Reshaping a nanobody interface against subtilisin inhibitor 1

The starting design was a 117-residue nanobody (VHH), modelled against a patch made mostly of loops on subtilisin inhibitor 1 from Acorus calamus. None of these binders was made or assayed, and all structures and binding effects were computed. Residues are numbered sequentially along each chain, without an antibody numbering scheme.

Target sequence: MADQKASATRAPKNEWPEVVGLTAEEAQNRIKQDMGVVHFQVVPQGNYVTMDHRPQRVRIFIDPDNKVSRPPRIG

Starting binder sequence: DVQLVESGGGVVQPGGSLRLSCVASGYTIGGNYNGWYRQAPGKEREKVAHILSDGYIYYADSAKGRFTISRDESKNTVYLQMNSLRPEDTAAYYCRAYVISTKKYYWGQGTLVTVSS

Here is the predicted structure of the unmutated complex.
Amino acid sequence: MADQKASATRAPKNEWPEVVGLTAEEAQNRIKQDMGVVHFQVVPQGNYVTMDHRPQRVRIFIDPDNKVSRPPRIG
Amino acid sequence: DVQLVESGGGVVQPGGSLRLSCVASGYTIGGNYNGWYRQAPGKEREKVAHILSDGYIYYADSAKGRFTISRDESKNTVYLQMNSLRPEDTAAYYCRAYVISTKKYYWGQGTLVTVSS
Repeated sequence: MADQKASATRAPKNEWPEVVGLTAEEAQNRIKQDMGVVHFQVVPQGNYVTMDHRPQRVRIFIDPDNKVSRPPRIG
Repeated sequence: DVQLVESGGGVVQPGGSLRLSCVASGYTIGGNYNGWYRQAPGKEREKVAHILSDGYIYYADSAKGRFTISRDESKNTVYLQMNSLRPEDTAAYYCRAYVISTKKYYWGQGTLVTVSS
């Protein structure tokens, strides 16, 4: 019996293209289902963001309709 | 002052194509949000597509594979190429911008598209 692994470990999810077009609140709720501790930064049009990377942060960029404008990513 | 003027609407048969133009004045379109929206009679205005300052493009499910948003900074113009048009694409089409320098969003006055035999 050589098979001792139950299943292959998946790479952790690091982006959420499926939430584009949702409100920021809906997107946050969806992302929380995939992550434990997470910090959100909602970024409106025209706002600058820092160039740093944080493993527990997800930036949510929104369009003028308060809808997610591009896939959120960890960073 | 900021102004957006749409053109290119008209009457077209199903399966046809139209190219909408949105000429911007009072700011440079590069580096700003631009979107195309539409409103059919009796319906809420809905986003069809947008292009972000860095070129990221979004299409609504109803537009994917048929419509293409683009911009030409030398003409300060945003385009919506609409192919394989269907009667349900009949609507007033509006250009929208968020202009970083003014911190405001703007609408054009709209151009009418009718898809009918």

The binder used all three of its binding loops, CDR1 to CDR3. Its CDR1 and CDR3 lay against the target's Gln45, Gly46 and the stretch from Asp63 to Asp65, while CDR2 covered Ser69 to Pro71 and reached Val20. From the binder's framework, Lys47 formed a salt bridge with the target's Asp63, and Tyr37 a hydrogen bond with Asp65.

The first candidate changed the binder's Arg96 to Asn in CDR3. The arginine had rested on the target's Pro64 and formed a salt bridge with Asp65. Compared with the running best, here the starting design, the replacement produced looser predicted binding. No reliable bound structure emerged, but a short, neutral amide would be a poor substitute for a long, positive side chain beside an aspartate.

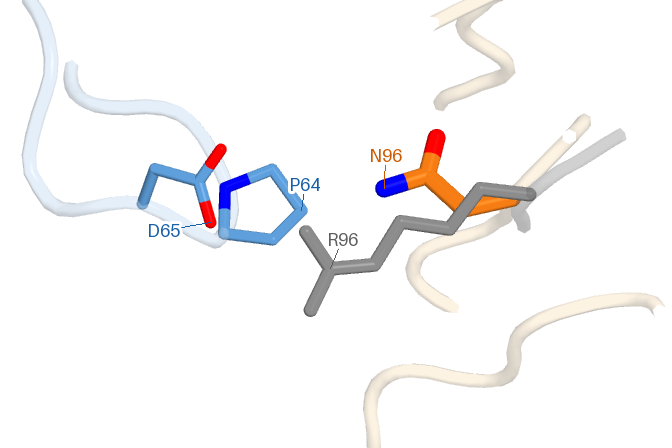
Arg96 to Asn near the target's Pro64 and Asp65, with the old side chain gray, the new one orange and target residues blue. These views use one predicted model apiece and draw its polar contacts as dashes; a bond that most other predictions lack is treated as absent in the text.

The next candidate combined Tyr56 to Asn in CDR2 with Ile100 to Met in CDR3. The tyrosine had lain against the target's Arg70 and Pro71, and the isoleucine against Gly46. Judged against the running best, the pair conferred diminished binding in the prediction. The binder's placement was uncertain, and neither replacement could be blamed alone.

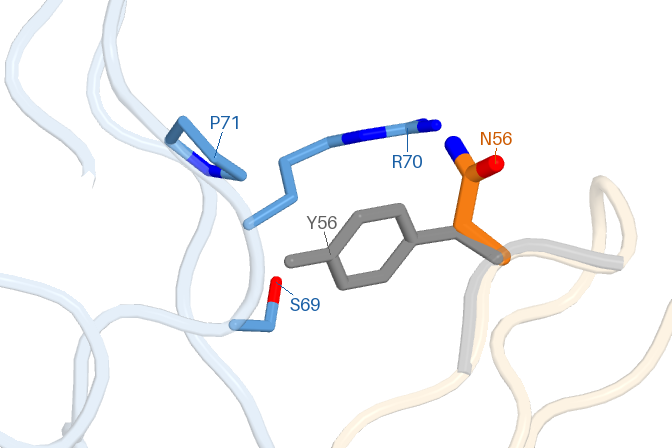
Tyr56 to Asn, overlaid on the earlier pose, with the target's Ser69, Arg70 and Pro71.

Then came Arg96 to His, at the binder position that met the target's Pro64 and Asp65: predicted binding deteriorated versus the running best. The new contacts could not be established. Histidine is shorter than arginine and mostly uncharged at neutral pH, so loss of the salt bridge plausibly explained both this result and that of asparagine.

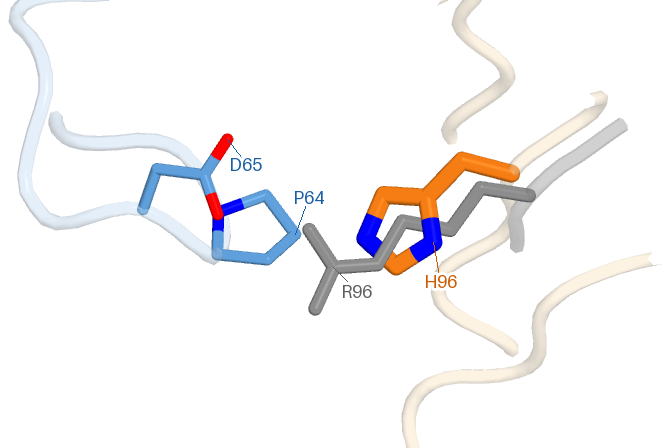
Arg96 to His beside the target's Pro64 and Asp65.

Tyr58 to Leu in CDR2 was paired with Tyr105 to Ile in CDR3, exchanging rings that had touched the target's Val20 and Pro64, respectively, for branched hydrocarbons. Compared with the running best, this candidate was predicted to bind more loosely. It gave no dependable pose, though simply keeping both positions hydrophobic appeared insufficient.

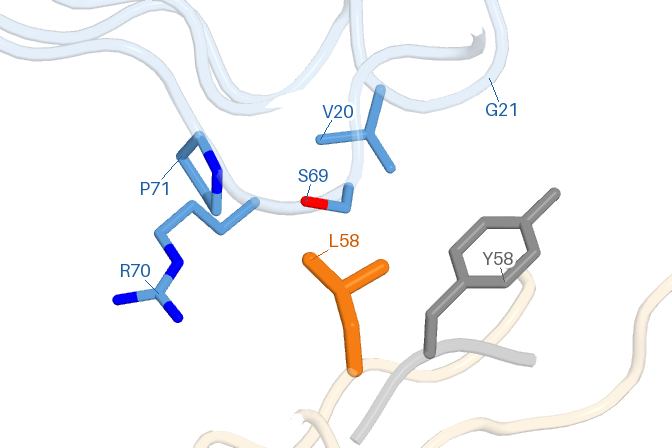
Tyr58 to Leu among the target's Val20, Gly21, Ser69, Arg70 and Pro71.

Another candidate carried Tyr56 to Arg and, in CDR3, Tyr98 to Asn. The former ring had met the target's Arg70 and Pro71, and the latter Gln45. Judged against the running best, the replacements diminished computed binding. The geometry remained unresolved. A positive charge near the target's Arg70 may have been unwelcome, but losing either ring could also have mattered.

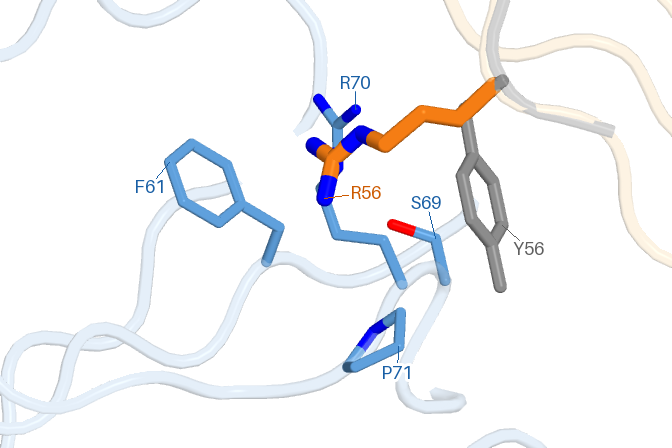
Tyr56 to Arg, overlaid on the earlier pose, with the target's Phe61, Ser69, Arg70 and Pro71.

In CDR2, Asp54 to Ile altered the binder's salt-bridge partner for the target's Arg70. Modelled binding deteriorated versus the running best. No trustworthy arrangement was found, and the likeliest cause was that a hydrocarbon side chain could not complement the arginine's charge.

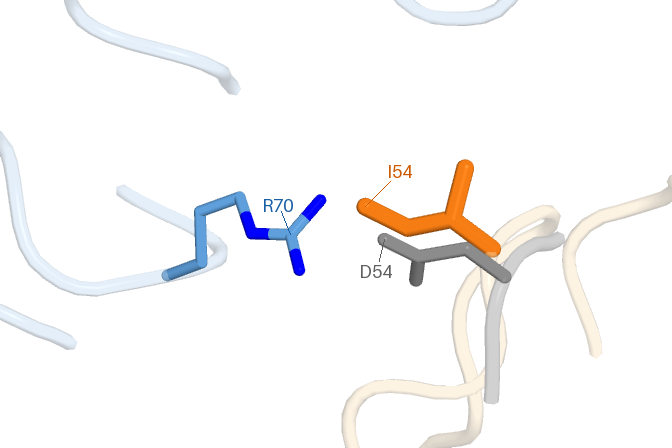
Asp54 to Ile, overlaid on the earlier pose, with the target's Arg70.

Tyr56 to Gln was then tried alone, replacing the ring that leaned on the target's Arg70 and Pro71. Compared with the running best, it produced looser predicted binding. The glutamine's contacts were uncertain, but a flexible amide probably offered those residues less surface than a flat aromatic ring had.

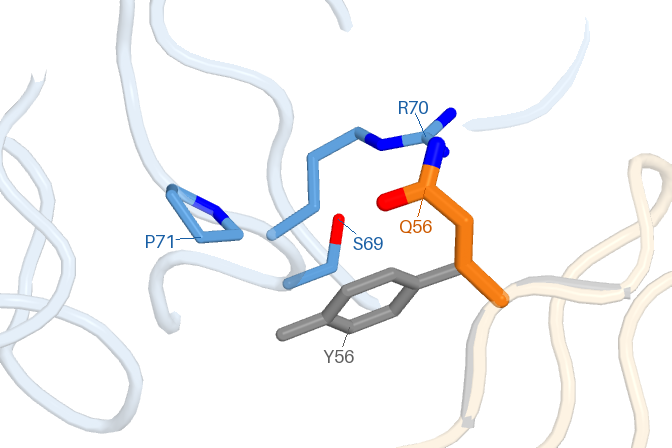
Tyr56 to Gln, overlaid on the earlier pose, with the target's Ser69, Arg70 and Pro71.

The following candidate joined Tyr33 to His in CDR1 with Tyr105 to Arg. The binder's Tyr33 had spanned the target's Gln45, Asp63 and Pro64, and Tyr105 had shared that proline. Judged against the running best, the pair conferred weaker predicted binding. Without a credible pose, the effects of the smaller ring and the added charge remained obscure.

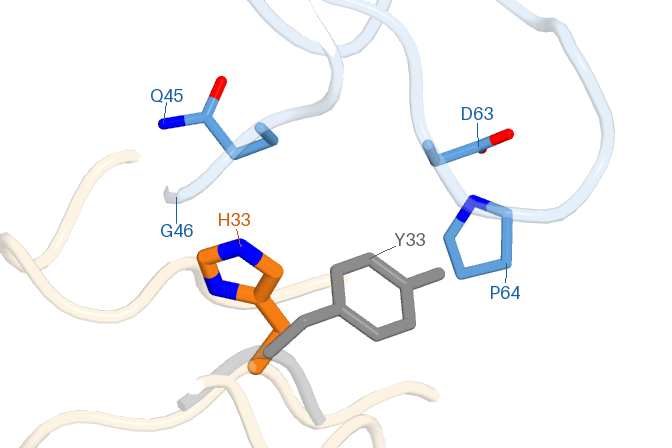
Tyr33 to His near the target's Gln45, Gly46, Asp63 and Pro64.

Tyr56 to Ile and Tyr98 to Phe came together, the first facing the target's Arg70 and Pro71 and the second facing Gln45. Computed binding fell versus the running best, and the binder could not be placed with confidence. Since glutamine alone had also done worse at position 56, losing that ring was a reasonable suspect, although the missing hydroxyl at position 98 could not be cleared.

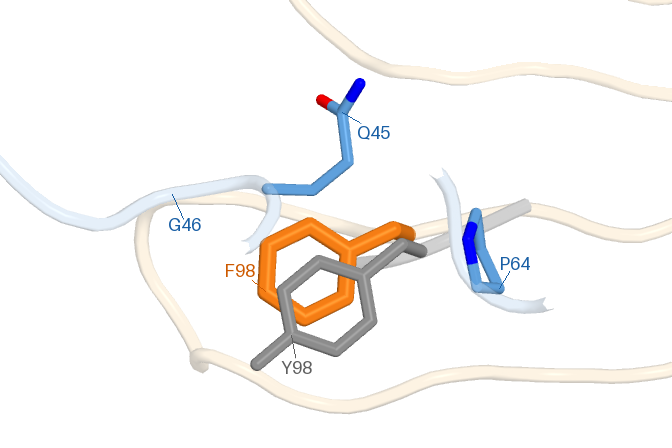
Tyr98 to Phe near the target's Gln45, Gly46 and Pro64.

Next, Tyr105 to Asn put a small polar side chain where a CDR3 ring had pressed on the target's Pro64. Compared with the running best, it produced far tighter predicted binding, and this candidate became the running best. Asn105 only grazed the proline, while the binder's Tyr98 now settled against it, and the binder's Tyr37 lost its hydrogen bond and packing with the target's Asp65. Removing bulk may have let CDR3 sit more comfortably around Pro64. A residue that touches the target is therefore not necessarily helping.

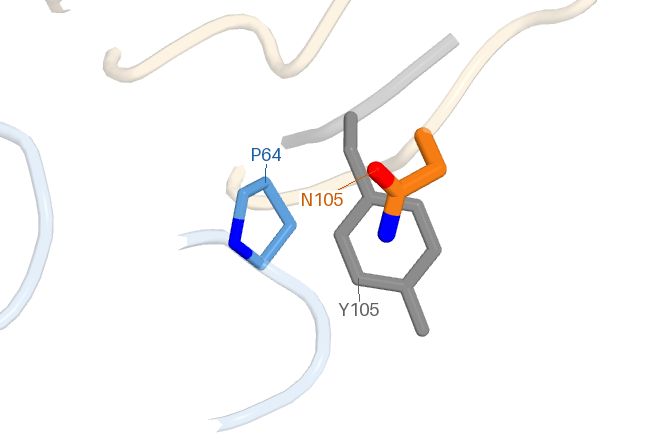
Tyr105 to Asn beside the target's Pro64.

On that new background, Asn105 to Phe replaced the amide that skimmed the target's Pro64. Judged against the running best, it conferred greatly diminished binding in the prediction, with no reliable pose. Phenylalanine is tyrosine without the hydroxyl, so the poor showing of both relative to asparagine suggested that the bulky ring itself was the difficulty.

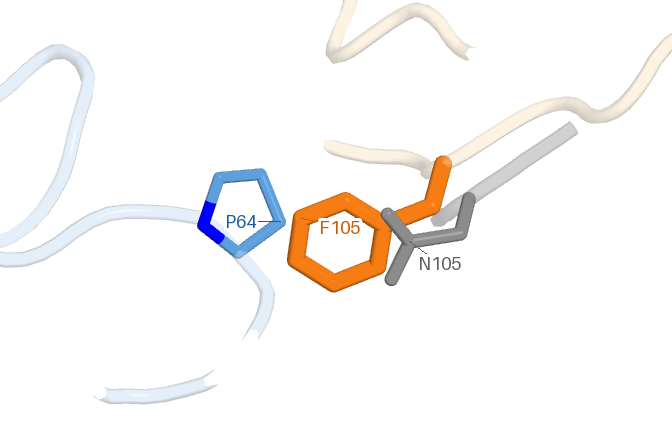
Asn105 to Phe beside the target's Pro64.

Asp54 to Glu and Tyr58 to Asn changed CDR2 where it had paired with the target's Arg70 and rested on Val20, respectively. Predicted binding deteriorated versus the running best. Glu54 kept the salt bridge, whereas Asn58 only brushed the target's Val20 and Ser69. The cost could have come from the longer, more flexible acid or from a poorly suited amide, and the contacts did not settle which.

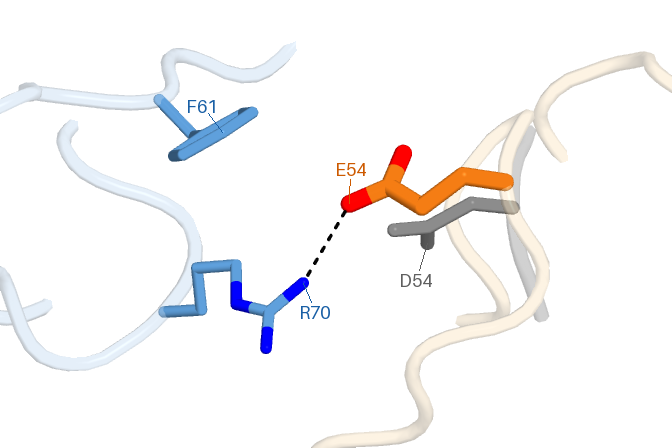
Asp54 to Glu near the target's Phe61 and Arg70.

A further candidate combined Tyr33 to Ile with Tyr58 to Leu. The first ring had contacted the target's Gln45, Asp63 and Pro64, and the second Val20. Compared with the running best, the pair produced much looser modelled binding. No firm pose was available, but a branched side chain at position 33 may have been unable to span both target loops as the ring had.

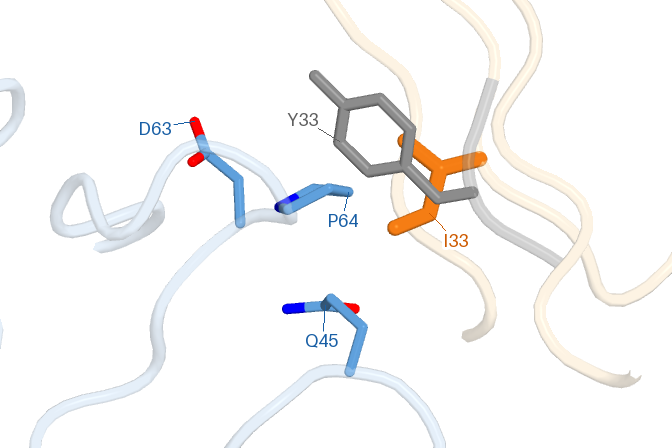
Tyr33 to Ile with the target's Gln45, Asp63 and Pro64.

Tyr33 to Phe removed the hydroxyl from that same ring against the target's Gln45, Asp63 and Pro64. Judged against the running best, it conferred essentially no change in predicted binding, and tyrosine was retained. Phe33 touched the same residues, which implied that the ring did the work and the hydroxyl added little.

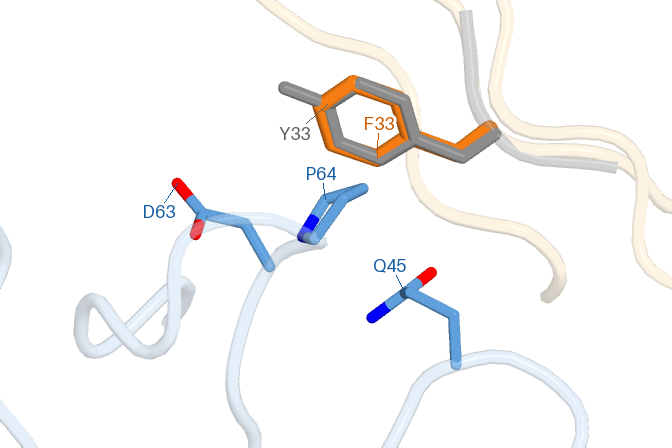
Tyr33 to Phe with the target's Gln45, Asp63 and Pro64.

Tyr58 to Gly removed the side chain lying on the target's Val20, while Tyr98 to Trp enlarged the ring on Gln45 and Pro64. Predicted binding improved over the running best, and both replacements were carried forward. Gly58 made no lasting contact, Trp98 kept the tyrosine's partners, and the binder's Leu52 came away from the target's Arg70. The broader indole may have covered Gln45 and Pro64 better, or glycine may have let CDR2 adjust, but neither effect was isolated.

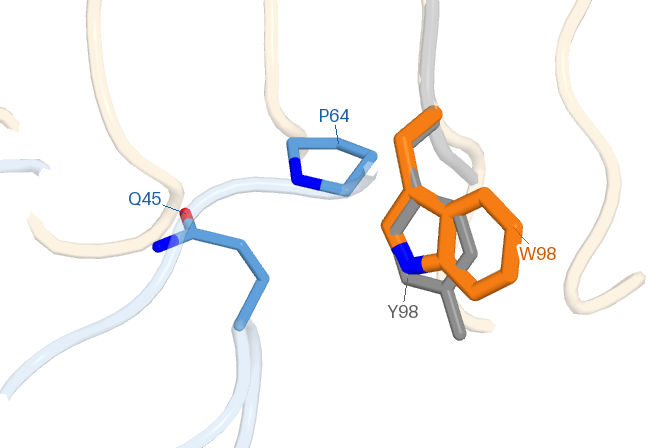
Tyr98 to Trp with the target's Gln45 and Pro64.

The next candidate changed Trp98 to Tyr and Asn105 to Ile. The tryptophan had covered the target's Gln45 and Pro64, and the asparagine had scarcely reached Pro64. Compared with the running best, the pair produced far looser predicted binding and no dependable structure. Tyr98 had been compatible with a defined pose earlier, so suspicion fell on Ile105, consistent with a preference for a small polar residue there, though losing the indole may have contributed.

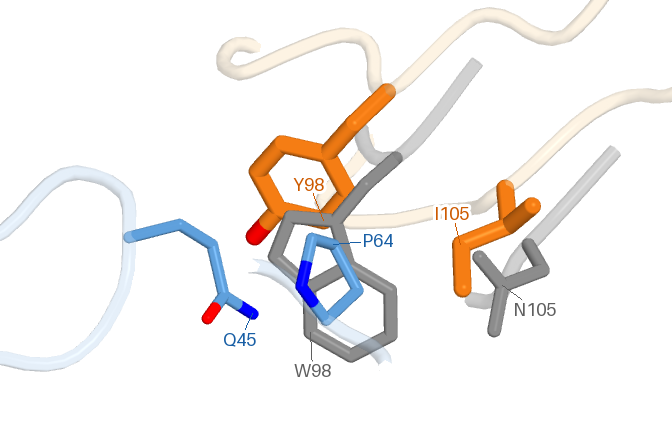
Trp98 to Tyr and Asn105 to Ile with the target's Gln45 and Pro64.

Leu52 to Ala in CDR2 and Ile100 to Val in CDR3 both shortened hydrophobic side chains. By this stage the leucine lay against the target's Gln45 and Ser69, and the isoleucine against Gly46. Judged against the running best, the pair conferred improved computed binding, and both were kept. Ala52 made only glancing contact with the target's Gln45 and Arg70, and Val100 stayed on Gly46. Less bulk at either position may have allowed a closer fit to the loop bearing Gln45 and Gly46.

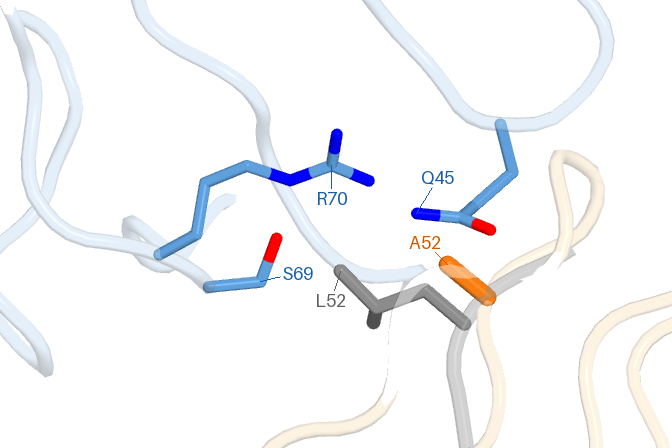
Leu52 to Ala near the target's Gln45, Ser69 and Arg70.

Tyr33 to His was then combined with Ser53 to Lys in CDR2. The tyrosine still spanned the target's Gln45, Asp63 and Pro64. The serine nestled against Gln45, hydrogen-bonded to it through both backbone and side chain, and also bonded to the backbone of Gly46. Predicted binding deteriorated sharply versus the running best, leaving the pose uncertain. A long lysine probably could not reproduce serine's close-range bonds, and histidine may have weakened the packing at position 33.

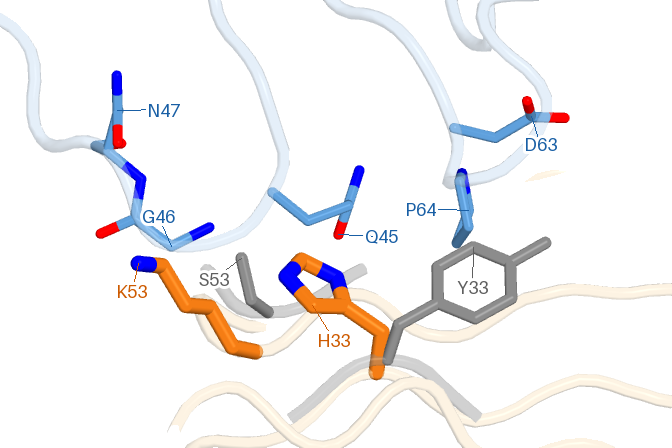
Tyr33 to His and Ser53 to Lys, overlaid on the earlier pose, with the target's Gln45, Gly46, Asn47, Asp63 and Pro64.

Another candidate paired Tyr56 to Asp with Val100 to Leu, at binder positions resting on the target's Arg70 and Gly46, respectively. Compared with the running best, it produced looser predicted binding. Asp56 still lay against Arg70 and even gained a salt bridge to it, while Leu100 remained on Gly46. The contacts alone did not explain the decline. An extra acid may have added little when the binder's Asp54 already paired with that arginine, or leucine may have fitted less well.

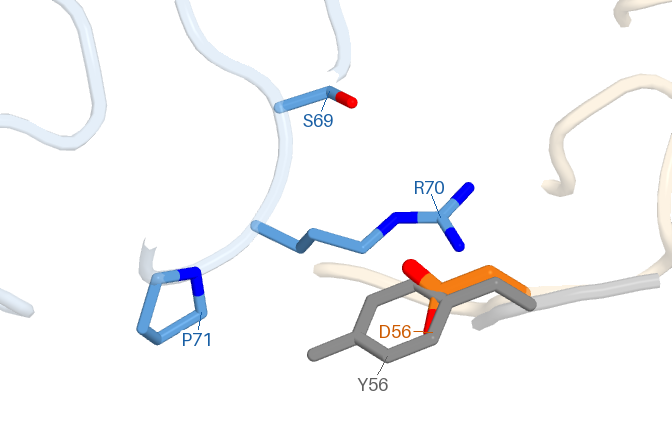
Tyr56 to Asp near the target's Ser69, Arg70 and Pro71.

The best design overall carried Leu52 to Ala, Tyr58 to Gly, Tyr98 to Trp, Ile100 to Val and Tyr105 to Asn. It was predicted to bind far better than the start, with a confidently modelled interface.

Final binder sequence: DVQLVESGGGVVQPGGSLRLSCVASGYTIGGNYNGWYRQAPGKEREKVAHIASDGYIGYADSAKGRFTISRDESKNTVYLQMNSLRPEDTAAYYCRAWVVSTKKNYWGQGTLVTVSS

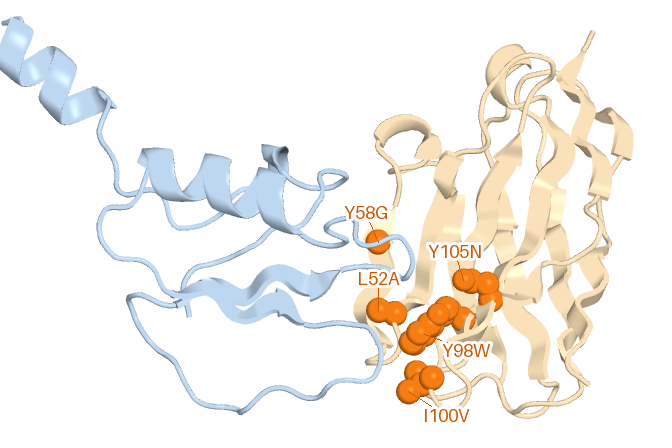
The whole final complex, with the target pale blue, the binder pale orange and side chains that differ from the start as orange spheres.

Against this target, the predictions favored aromatic rings over its Gln45 and Pro64, supplied by tyrosine or phenylalanine at binder position 33 and, in the best design, tryptophan at 98. They also favored complementary charges, with the binder's Arg96 facing Asp65 and its Asp54 facing Arg70, where the binder's Tyr56 added a flat packing surface. The binder's small Ser53 supplied hydrogen bonds to the target's Gln45 and Gly46. Its Lys47 and His50 still met the target's Asp63 and Ser69, respectively, but were never varied.

Around those contacts, the predictions favored less bulk, most clearly a small polar asparagine at binder position 105. Alanine at 52, glycine at 58 and valine at 100 fitted that theme, although each, like Trp98, arrived as part of a pair. The predictions argued against an aromatic ring at 105, removing the charge at 54 or 96, and giving up the tyrosine at 56. On the weaker evidence of paired replacements, they also discouraged histidine or isoleucine at 33, lysine at 53 and isoleucine at 105.